# Shaping a minibinder against a Ruegeria methyltransferase domain protein

The target is a methyltransferase type 11 domain-containing protein from Ruegeria, and the sequence here may be just one domain of it.

Target sequence: MDADKIYKSLHKGHVRQKESRSHSAQRIFELCDRFVESKSVIDVGCGVGFLLAEFENHNREIRGVEGDWLELSSLEFSDSALIRADLEKPFELDRRFDLCVSTEVAEHLEPDRAQSFVADLTRLSDFVLFSAAIEGQGGTGHKNEQWQDYWVNLFDAQGYDFYDAFRPNLWNDPMVMDWFRQNLLLFVKRGVEKKPGLSEFASSAEVARMIVPKYHDKIVRRTARQLRRLRREMS

The site runs along the target's C-terminal helix, where hydrophobic side chains sit among arginines, and extends onto neighboring loops and a patch built around a proline and a tryptophan. The binder has 73 residues and three helices.

Starting binder: MKTKEEIIERIKEIAINGSEEEDDELYDLLIELSDIEALKYNKKYGVDKDNKVYSFESVKLFQEIYDEVKKEK

The two are predicted to dock like this:
Amino acid sequence: MDADKIYKSLHKGHVRQKESRSHSAQRIFELCDRFVESKSVIDVGCGVGFLLAEFENHNREIRGVEGDWLELSSLEFSDSALIRADLEKPFELDRRFDLCVSTEVAEHLEPDRAQSFVADLTRLSDFVLFSAAIEGQGGTGHKNEQWQDYWVNLFDAQGYDFYDAFRPNLWNDPMVMDWFRQNLLLFVKRGVEKKPGLSEFASSAEVARMIVPKYHDKIVRRTARQLRRLRREMS
Amino acid sequence: MKTKEEIIERIKEIAINGSEEEDDELYDLLIELSDIEALKYNKKYGVDKDNKVYSFESVKLFQEIYDEVKKEK
């Protein structure tokens, strides 16, 4: 393969990823606007803030929490909204938000941090939009990949119920990032008032563990390889 | 029409006694098994053929099959 083909492939991949990220943020904002009062939003582990940028563009009050590794020049939202924190350690803020978001962060933290991390999120809002990579999904720096029911149970222990309002609405959209389609869960504190239509999405740990076709195919290929390896070793 | 149990038994037979000639069948059977396990969820999500919902039940079943085949050594 010549250099021109390699360059075109890499460039096309970067363009596609950027478009998918932007589209995902738009769809997530629309669903948040539909199901959650989101006048104030905090994103814990916000990265460059592509989700927060969408909320800011719709005139919502935003805050982002991220570690010292993040350079301010890379932010996609107002840098005055950034709070620095080591997410491996419990942290507290002296306020709450209408919506707390934490997507694709928890799998990067040590397993013994999981309970206290969820507790941090629940102190920030009655509504928490959460995602984390599942077992075997793979990724750089993943220390705690867990099936979705693991997180449902941790939020349940904090008095929060699971509403599967995002995944069914995103599942058939190929421009939404796979991990959001598969992993994006909404948790709501018991007893709080909910917008019309949210209650029909009430769900449970027993049905939380879902897999998109792309990751399922990886599991099938891995299983087939393992079975073929056993056959070779048995002969 | 194969039952779930017949699919599982065929997977095990290929894994124990088969050859490379059955490897495409092995892959197809694992998919077929997954589709059976996922059937209860697919109506709920209104999925199309390219975006089926798969579930942990198939992953758990794959591990059980692997463990059973390994014990046959």

All structures and outcomes here come from computation, not measurement.

At the start, all three binder helices meet the target helix between His216 and Met234, while the end of helix 2 and the following loop reach the target's Pro168, Trp171 and Met210. Throughout, residues numbered above 100 are the target's and the rest are the binder's. Each mutant is made from, and compared with, the best design so far, called the reference.

1. Changing leucine 26 to isoleucine neither tightens nor loosens the predicted grip. In helix 2, Leu26 rests against the target's Ala224 and Leu227, whereas isoleucine, which branches closer to the backbone, reaches only Ala224. New hydrogen bonds from the backbone of Ile14 and Gly18 to Arg231 may offset that loss. The starting design remains the reference.

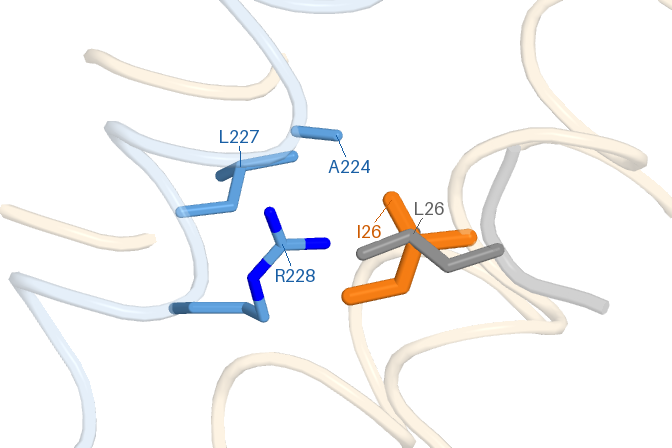
Leucine 26 to isoleucine, with the old side chain in gray, the new one in orange, and target residues Ala224, Leu227 and Arg228 in blue. Dashes in these pictures mark polar contacts in a single prediction; the text counts only contacts that most of the models share.

2. This mutant changes tyrosine 45 to tryptophan and glutamate 72 to alanine, and the computed verdict is a gain. At the end of helix 2, Trp45 gives up tyrosine's hydrogen bond to Asp164, keeps Pro168, Trp171 and Met210, and adds Arg167. Nearby, Val47 and the backbone of Lys52 pick up Trp171. Position 72, in helix 3, only grazes Met234 either way. The broader ring is the likelier cause, though the changes arrive together. Both carry forward in the new reference.

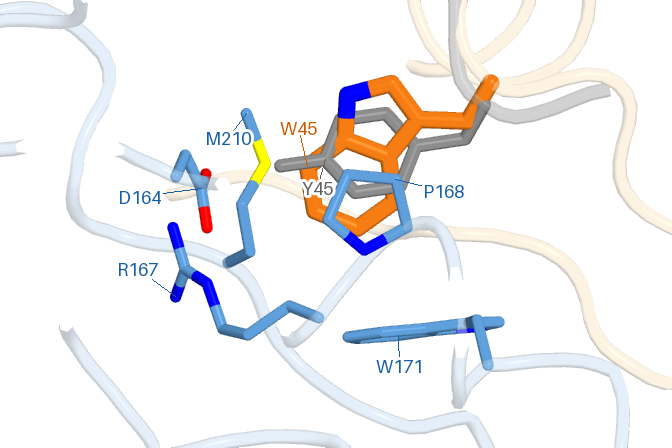
Tyrosine 45 to tryptophan, with target residues Asp164, Arg167, Pro168, Trp171 and Met210.

3. With alanine 15 to tryptophan, the predicted strength of binding shrinks. Ala15, in helix 1, sits against Leu227. Tryptophan keeps that contact, hydrogen bonds to the Leu227 backbone and reaches Leu230, but Val69 loses its packing against Leu230, as does Ser34 against His216. The bulky ring may unsettle the fit of the other helices.

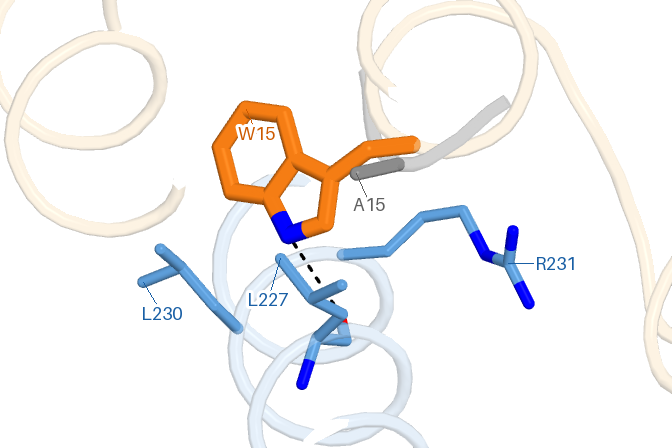
Alanine 15 to tryptophan, with target residues Leu227, Leu230 and Arg231.

4. The glycine 46 to histidine mutant has an estimated affinity close to that of the reference. This loop position hydrogen bonds to Asn172 through its backbone, which histidine also does. The added side chain finds no partner on the target, and Gly46 stays.

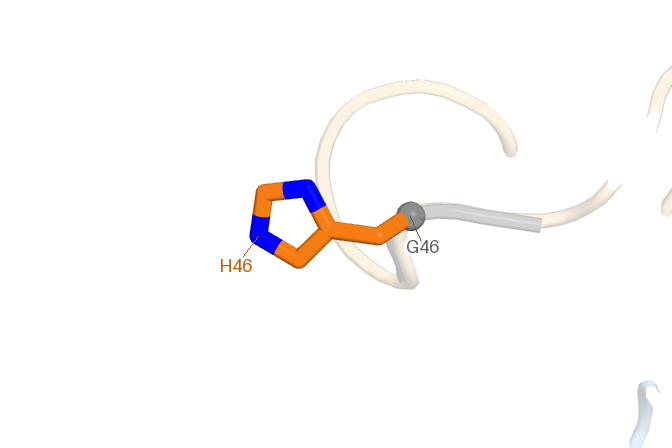
Glycine 46 to histidine, with no target residue near enough to be drawn.

5. Changing tyrosine 41 to phenylalanine leaves a binder that is predicted to be weaker. Tyr41, in helix 2, lies against Met210, and phenylalanine touches both Met210 and Val207. Elsewhere, however, the hydrogen bond between the backbones of Phe56 and Arg209 disappears. That may outweigh the extra packing, although the contacts do not show why removing a hydroxyl breaks it.

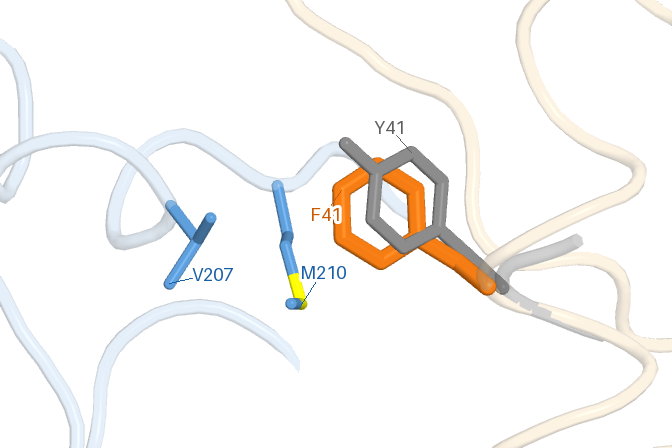
Tyrosine 41 to phenylalanine, with target residues Val207 and Met210.

6. With tyrosine 41 to asparagine and tryptophan 45 to tyrosine, the modelled grip loosens. Short, polar Asn41 lets go of Met210, and Tyr45 holds Pro168 and Met210 but not Arg167 or Trp171. The backbone bond between Phe56 and Arg209 is lost again. Thinner coverage of this largely hydrophobic patch is a plausible cause, and either change could contribute.

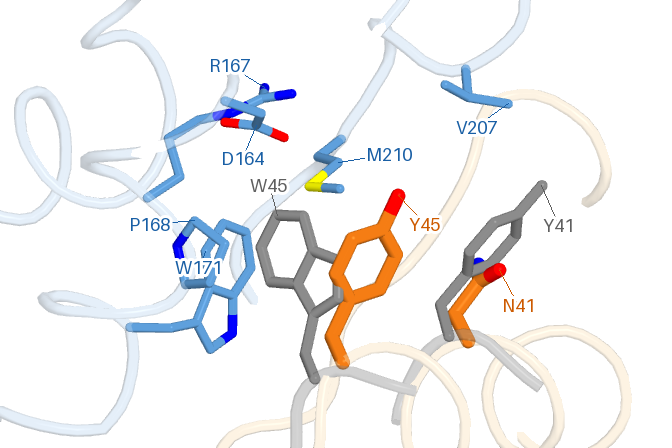
Tryptophan 45 to tyrosine and tyrosine 41 to asparagine, with target residues including Arg167, Pro168, Trp171 and Met210.

7. For leucine 30 to serine, the computed verdict is a large loss. From helix 2, Leu30 covers Val220, Thr223 and Ala224 in the middle of the target helix. Serine reaches only Val220. Ala15 and Leu26 also come away from Leu227, and Asp23 loses its salt bridge to Arg231. New contacts from Ser58, Val59 and Ile65 in helix 3 do not make up the difference, which suggests that Leu30 is a hydrophobic anchor that seats its neighbors too.

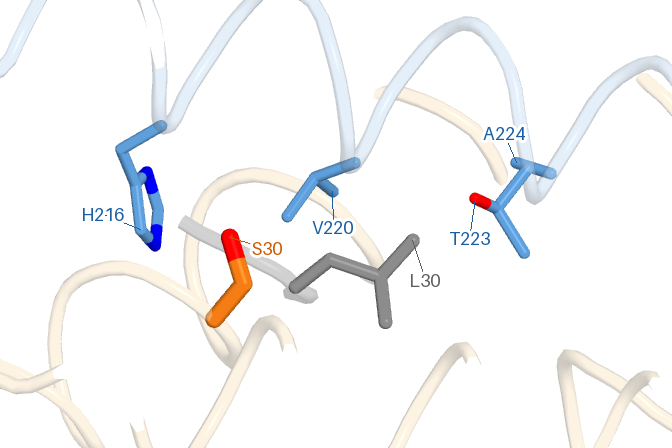
Leucine 30 to serine, with target residues His216, Val220, Thr223 and Ala224.

8. With isoleucine 11 to tyrosine and phenylalanine 56 to glutamate, predicted binding strength shrinks sharply. At the start of helix 3, Glu56 still lies against Trp147 and Arg209, but trades the backbone hydrogen bond with Arg209 for a salt bridge. In helix 1, Tyr11 settles onto Leu227, which isoleucine only brushed, while Ala15 loses that same residue. Ser34 also loses its packing against His216. With both ends of the interface disturbed, neither change can take the blame alone.

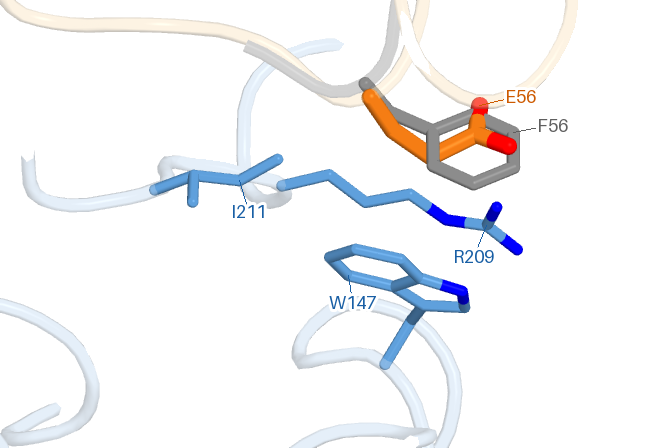
Phenylalanine 56 to glutamate, with target residues Trp147, Arg209 and Ile211.

9. The mutant combining lysine 44 to leucine and tryptophan 45 to tyrosine has a lower estimated affinity than the reference. Position 44, in helix 2, makes no lasting contact with the target in either form. Tyr45 keeps tryptophan's partners this time and recovers the hydrogen bond to Asp164, while Ser34 loses its packing against His216. The result fits a preference for the larger ring at 45, though an indirect effect of Leu44 remains possible.

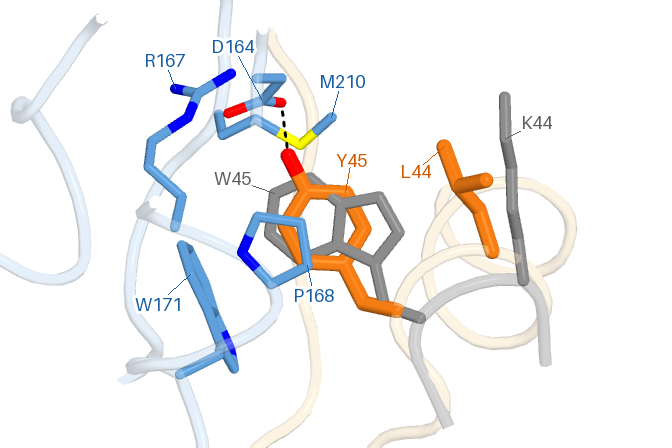
Tryptophan 45 to tyrosine and lysine 44 to leucine, with target residues Asp164, Arg167, Pro168, Trp171 and Met210.

10. Together, glycine 18 to aspartate, aspartate 23 to histidine, phenylalanine 56 to leucine and lysine 73 to arginine leave a binder predicted to be far weaker. In helix 2, His23 stays against Arg228 but loses aspartate's salt bridge to Arg231, a residue that loop position 18 only skims before and after. Leu56 keeps phenylalanine's contacts, and the terminal residue 73 shifts from Met234 to Leu230. Arg209 gains a salt bridge with Glu57 but also a like-charged neighbor in Lys60, and Lys52 loses its backbone bond to Trp171. The missing Arg231 salt bridge is one suspect among several.

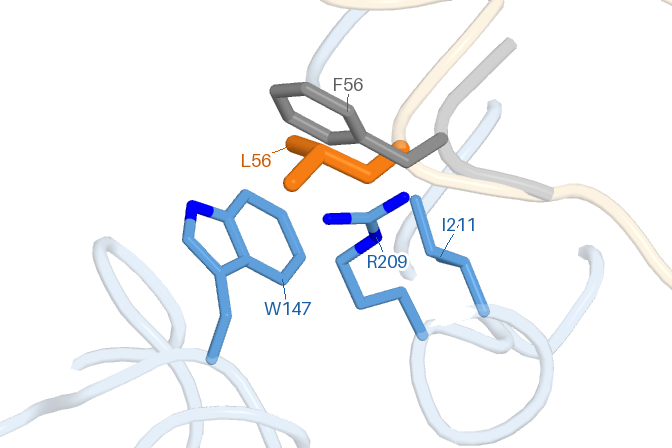
Phenylalanine 56 to leucine, with target residues Trp147, Arg209 and Ile211.

11. Changing glutamate 20 to glycine leaves the predicted grip about where it was. This position, early in helix 2, makes only glancing contact with Arg231 with or without its side chain. Merely having an acid near that arginine seems to add little. The reference keeps Glu20.

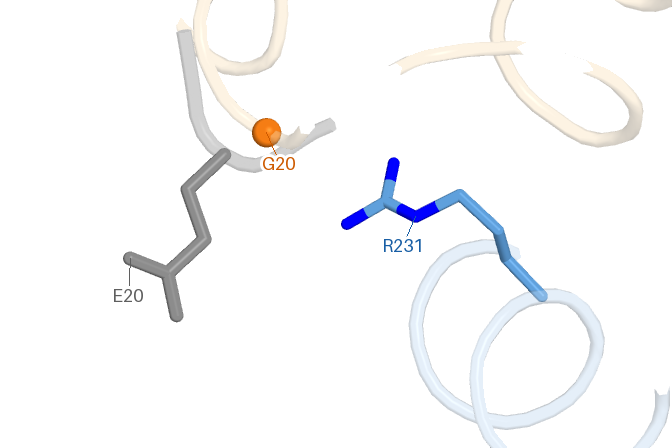
Glutamate 20 to glycine, with target residue Arg231.

12. For phenylalanine 56 to tyrosine, the computed verdict is a gain. Tyrosine preserves the packing against Trp147 and Arg209, both good partners for an aromatic ring, along with the backbone bond to Arg209. Val59 now meets Trp147 as well. The hydroxyl shows no hydrogen bond of its own to the target, so the benefit may come from a snugger local fit. Tyr56 joins the reference.

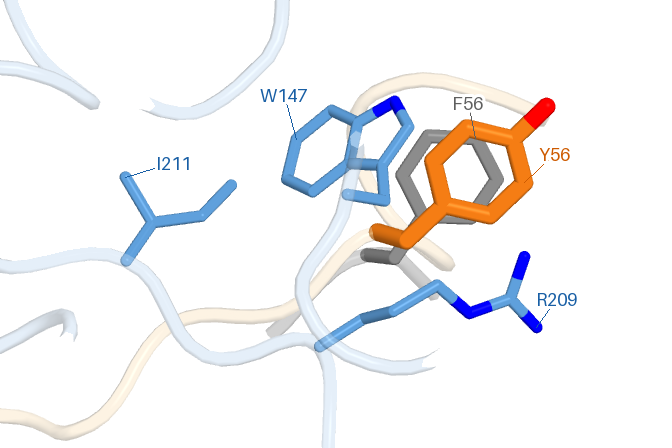
Phenylalanine 56 to tyrosine, with target residues Trp147, Arg209 and Ile211.

13. With lysine 52 to leucine, the expected strength of binding shrinks. Lys52, in the loop between helices 2 and 3, hydrogen bonds to Trp171 through its backbone. Leucine loses that bond and only brushes Trp171, Ile211 and Pro213, while Asn51 slips off Asn172. A side chain can apparently matter to a backbone contact, perhaps by influencing the loop's shape.

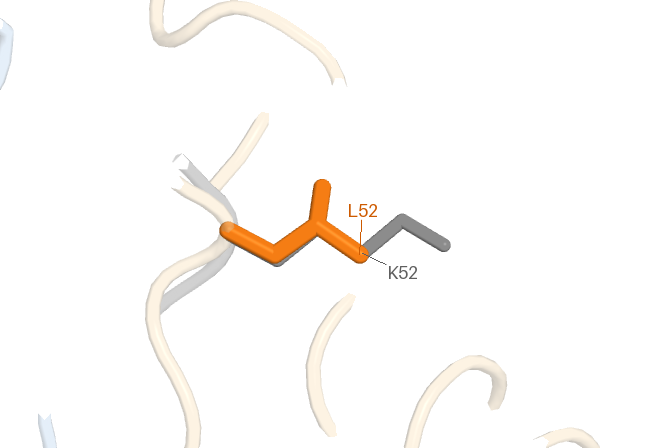
Lysine 52 to leucine, with no target residue near enough to be drawn.

14. The mutant carrying tyrosine 41 to leucine, asparagine 42 to serine, glutamine 63 to arginine and alanine 72 to glutamate has a higher estimated affinity than the reference. Leu41 keeps a hydrophobic contact with Met210, and neighboring position 42 has no consistent target partner before or after. In helix 3, Arg63 and Glu72 come just within reach of Glu135 and Met234, respectively. Leu26 gains Ala224, while Asn51 loses Asn172. These small shifts do not clearly explain the gain or single out a change. All four carry forward.

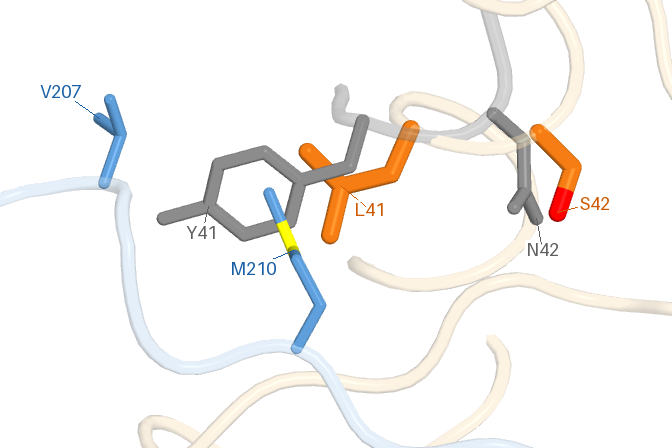
Tyrosine 41 to leucine and asparagine 42 to serine, with target residues Val207 and Met210.

15. Changing tyrosine 27 to phenylalanine and tyrosine 56 to arginine leaves a binder modelled as much weaker. In helix 2, Phe27 still lies against Val220 and Arg221 but has no hydroxyl to bond with Asp217, and adjacent Leu26 loses Ala224. Arg56 retains tyrosine's contacts but puts a positive charge beside Arg209. The lost hydrogen bond and the repulsion could both be costly, and this mutant cannot separate them.

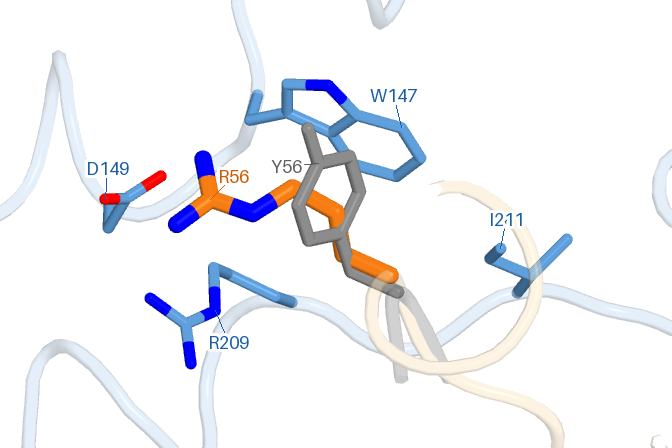
Tyrosine 56 to arginine, with target residues Trp147, Asp149, Arg209 and Ile211.

16. With tyrosine 56 to glutamate, the predicted grip loosens. As in mutant 8, glutamate stays against Trp147 and Arg209 and swaps the backbone bond for a salt bridge. Leu26 loses Ala224, Val47 loses Trp171, and Ser34 loses its hydrogen bond to His216. New links from Tyr27 to Arg221, Leu39 to Met210 and the Trp45 backbone to Asn172 do not compensate. Because this change stands alone, it suggests that a matching charge is worth less here than a ring with the backbone bond intact.

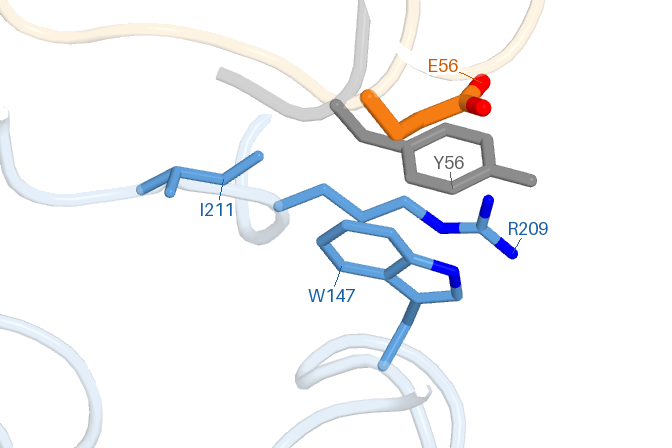
Tyrosine 56 to glutamate, with target residues Trp147, Arg209 and Ile211.

The best design overall is mutant 14, which has a confidently modelled interface and is predicted to bind far better than the start. It carries tyrosine 41 to leucine, asparagine 42 to serine, tyrosine 45 to tryptophan, phenylalanine 56 to tyrosine and glutamine 63 to arginine. Position 72 is back to its original glutamate.

Final binder: MKTKEEIIERIKEIAINGSEEEDDELYDLLIELSDIEALKLSKKWGVDKDNKVYSYESVKLFREIYDEVKKEK

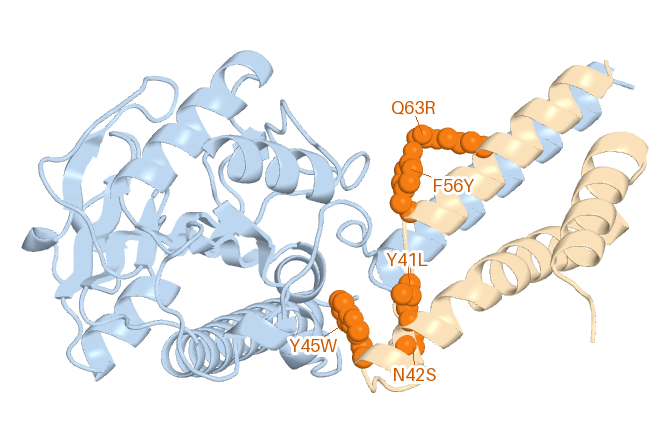
The final complex, with the target in pale blue, the binder in pale orange, and side chains that differ from the start as orange spheres.

So what does this target want? Along its C-terminal helix, the predictions favor a closely fitted hydrophobic face, with leucine at binder position 30 and a small residue at 15. Phe62, Tyr66 and Val69 line the same helix, though no mutant tests them. At the edges, Asp23 pairs with Arg228 and Arg231, and Tyr27 hydrogen bonds to Asp217. Both look worth keeping, on the evidence of combined changes only.

Beyond that helix, the predictions favor tryptophan at 45 against Pro168, Trp171 and Met210, and tyrosine at 56 against Trp147 and Arg209. Position 41 accommodates tyrosine or, alongside other changes, leucine, while phenylalanine fares worse than tyrosine. The favored designs also keep the backbone hydrogen bonds from Lys52 to Trp171 and from position 56 to Arg209. The predictions argue against a small polar residue at 30, a bulky ring at 15, leucine at 52 and a charge at 56, with the clearer evidence there against glutamate. They also advise checking what any new contact costs elsewhere in the interface.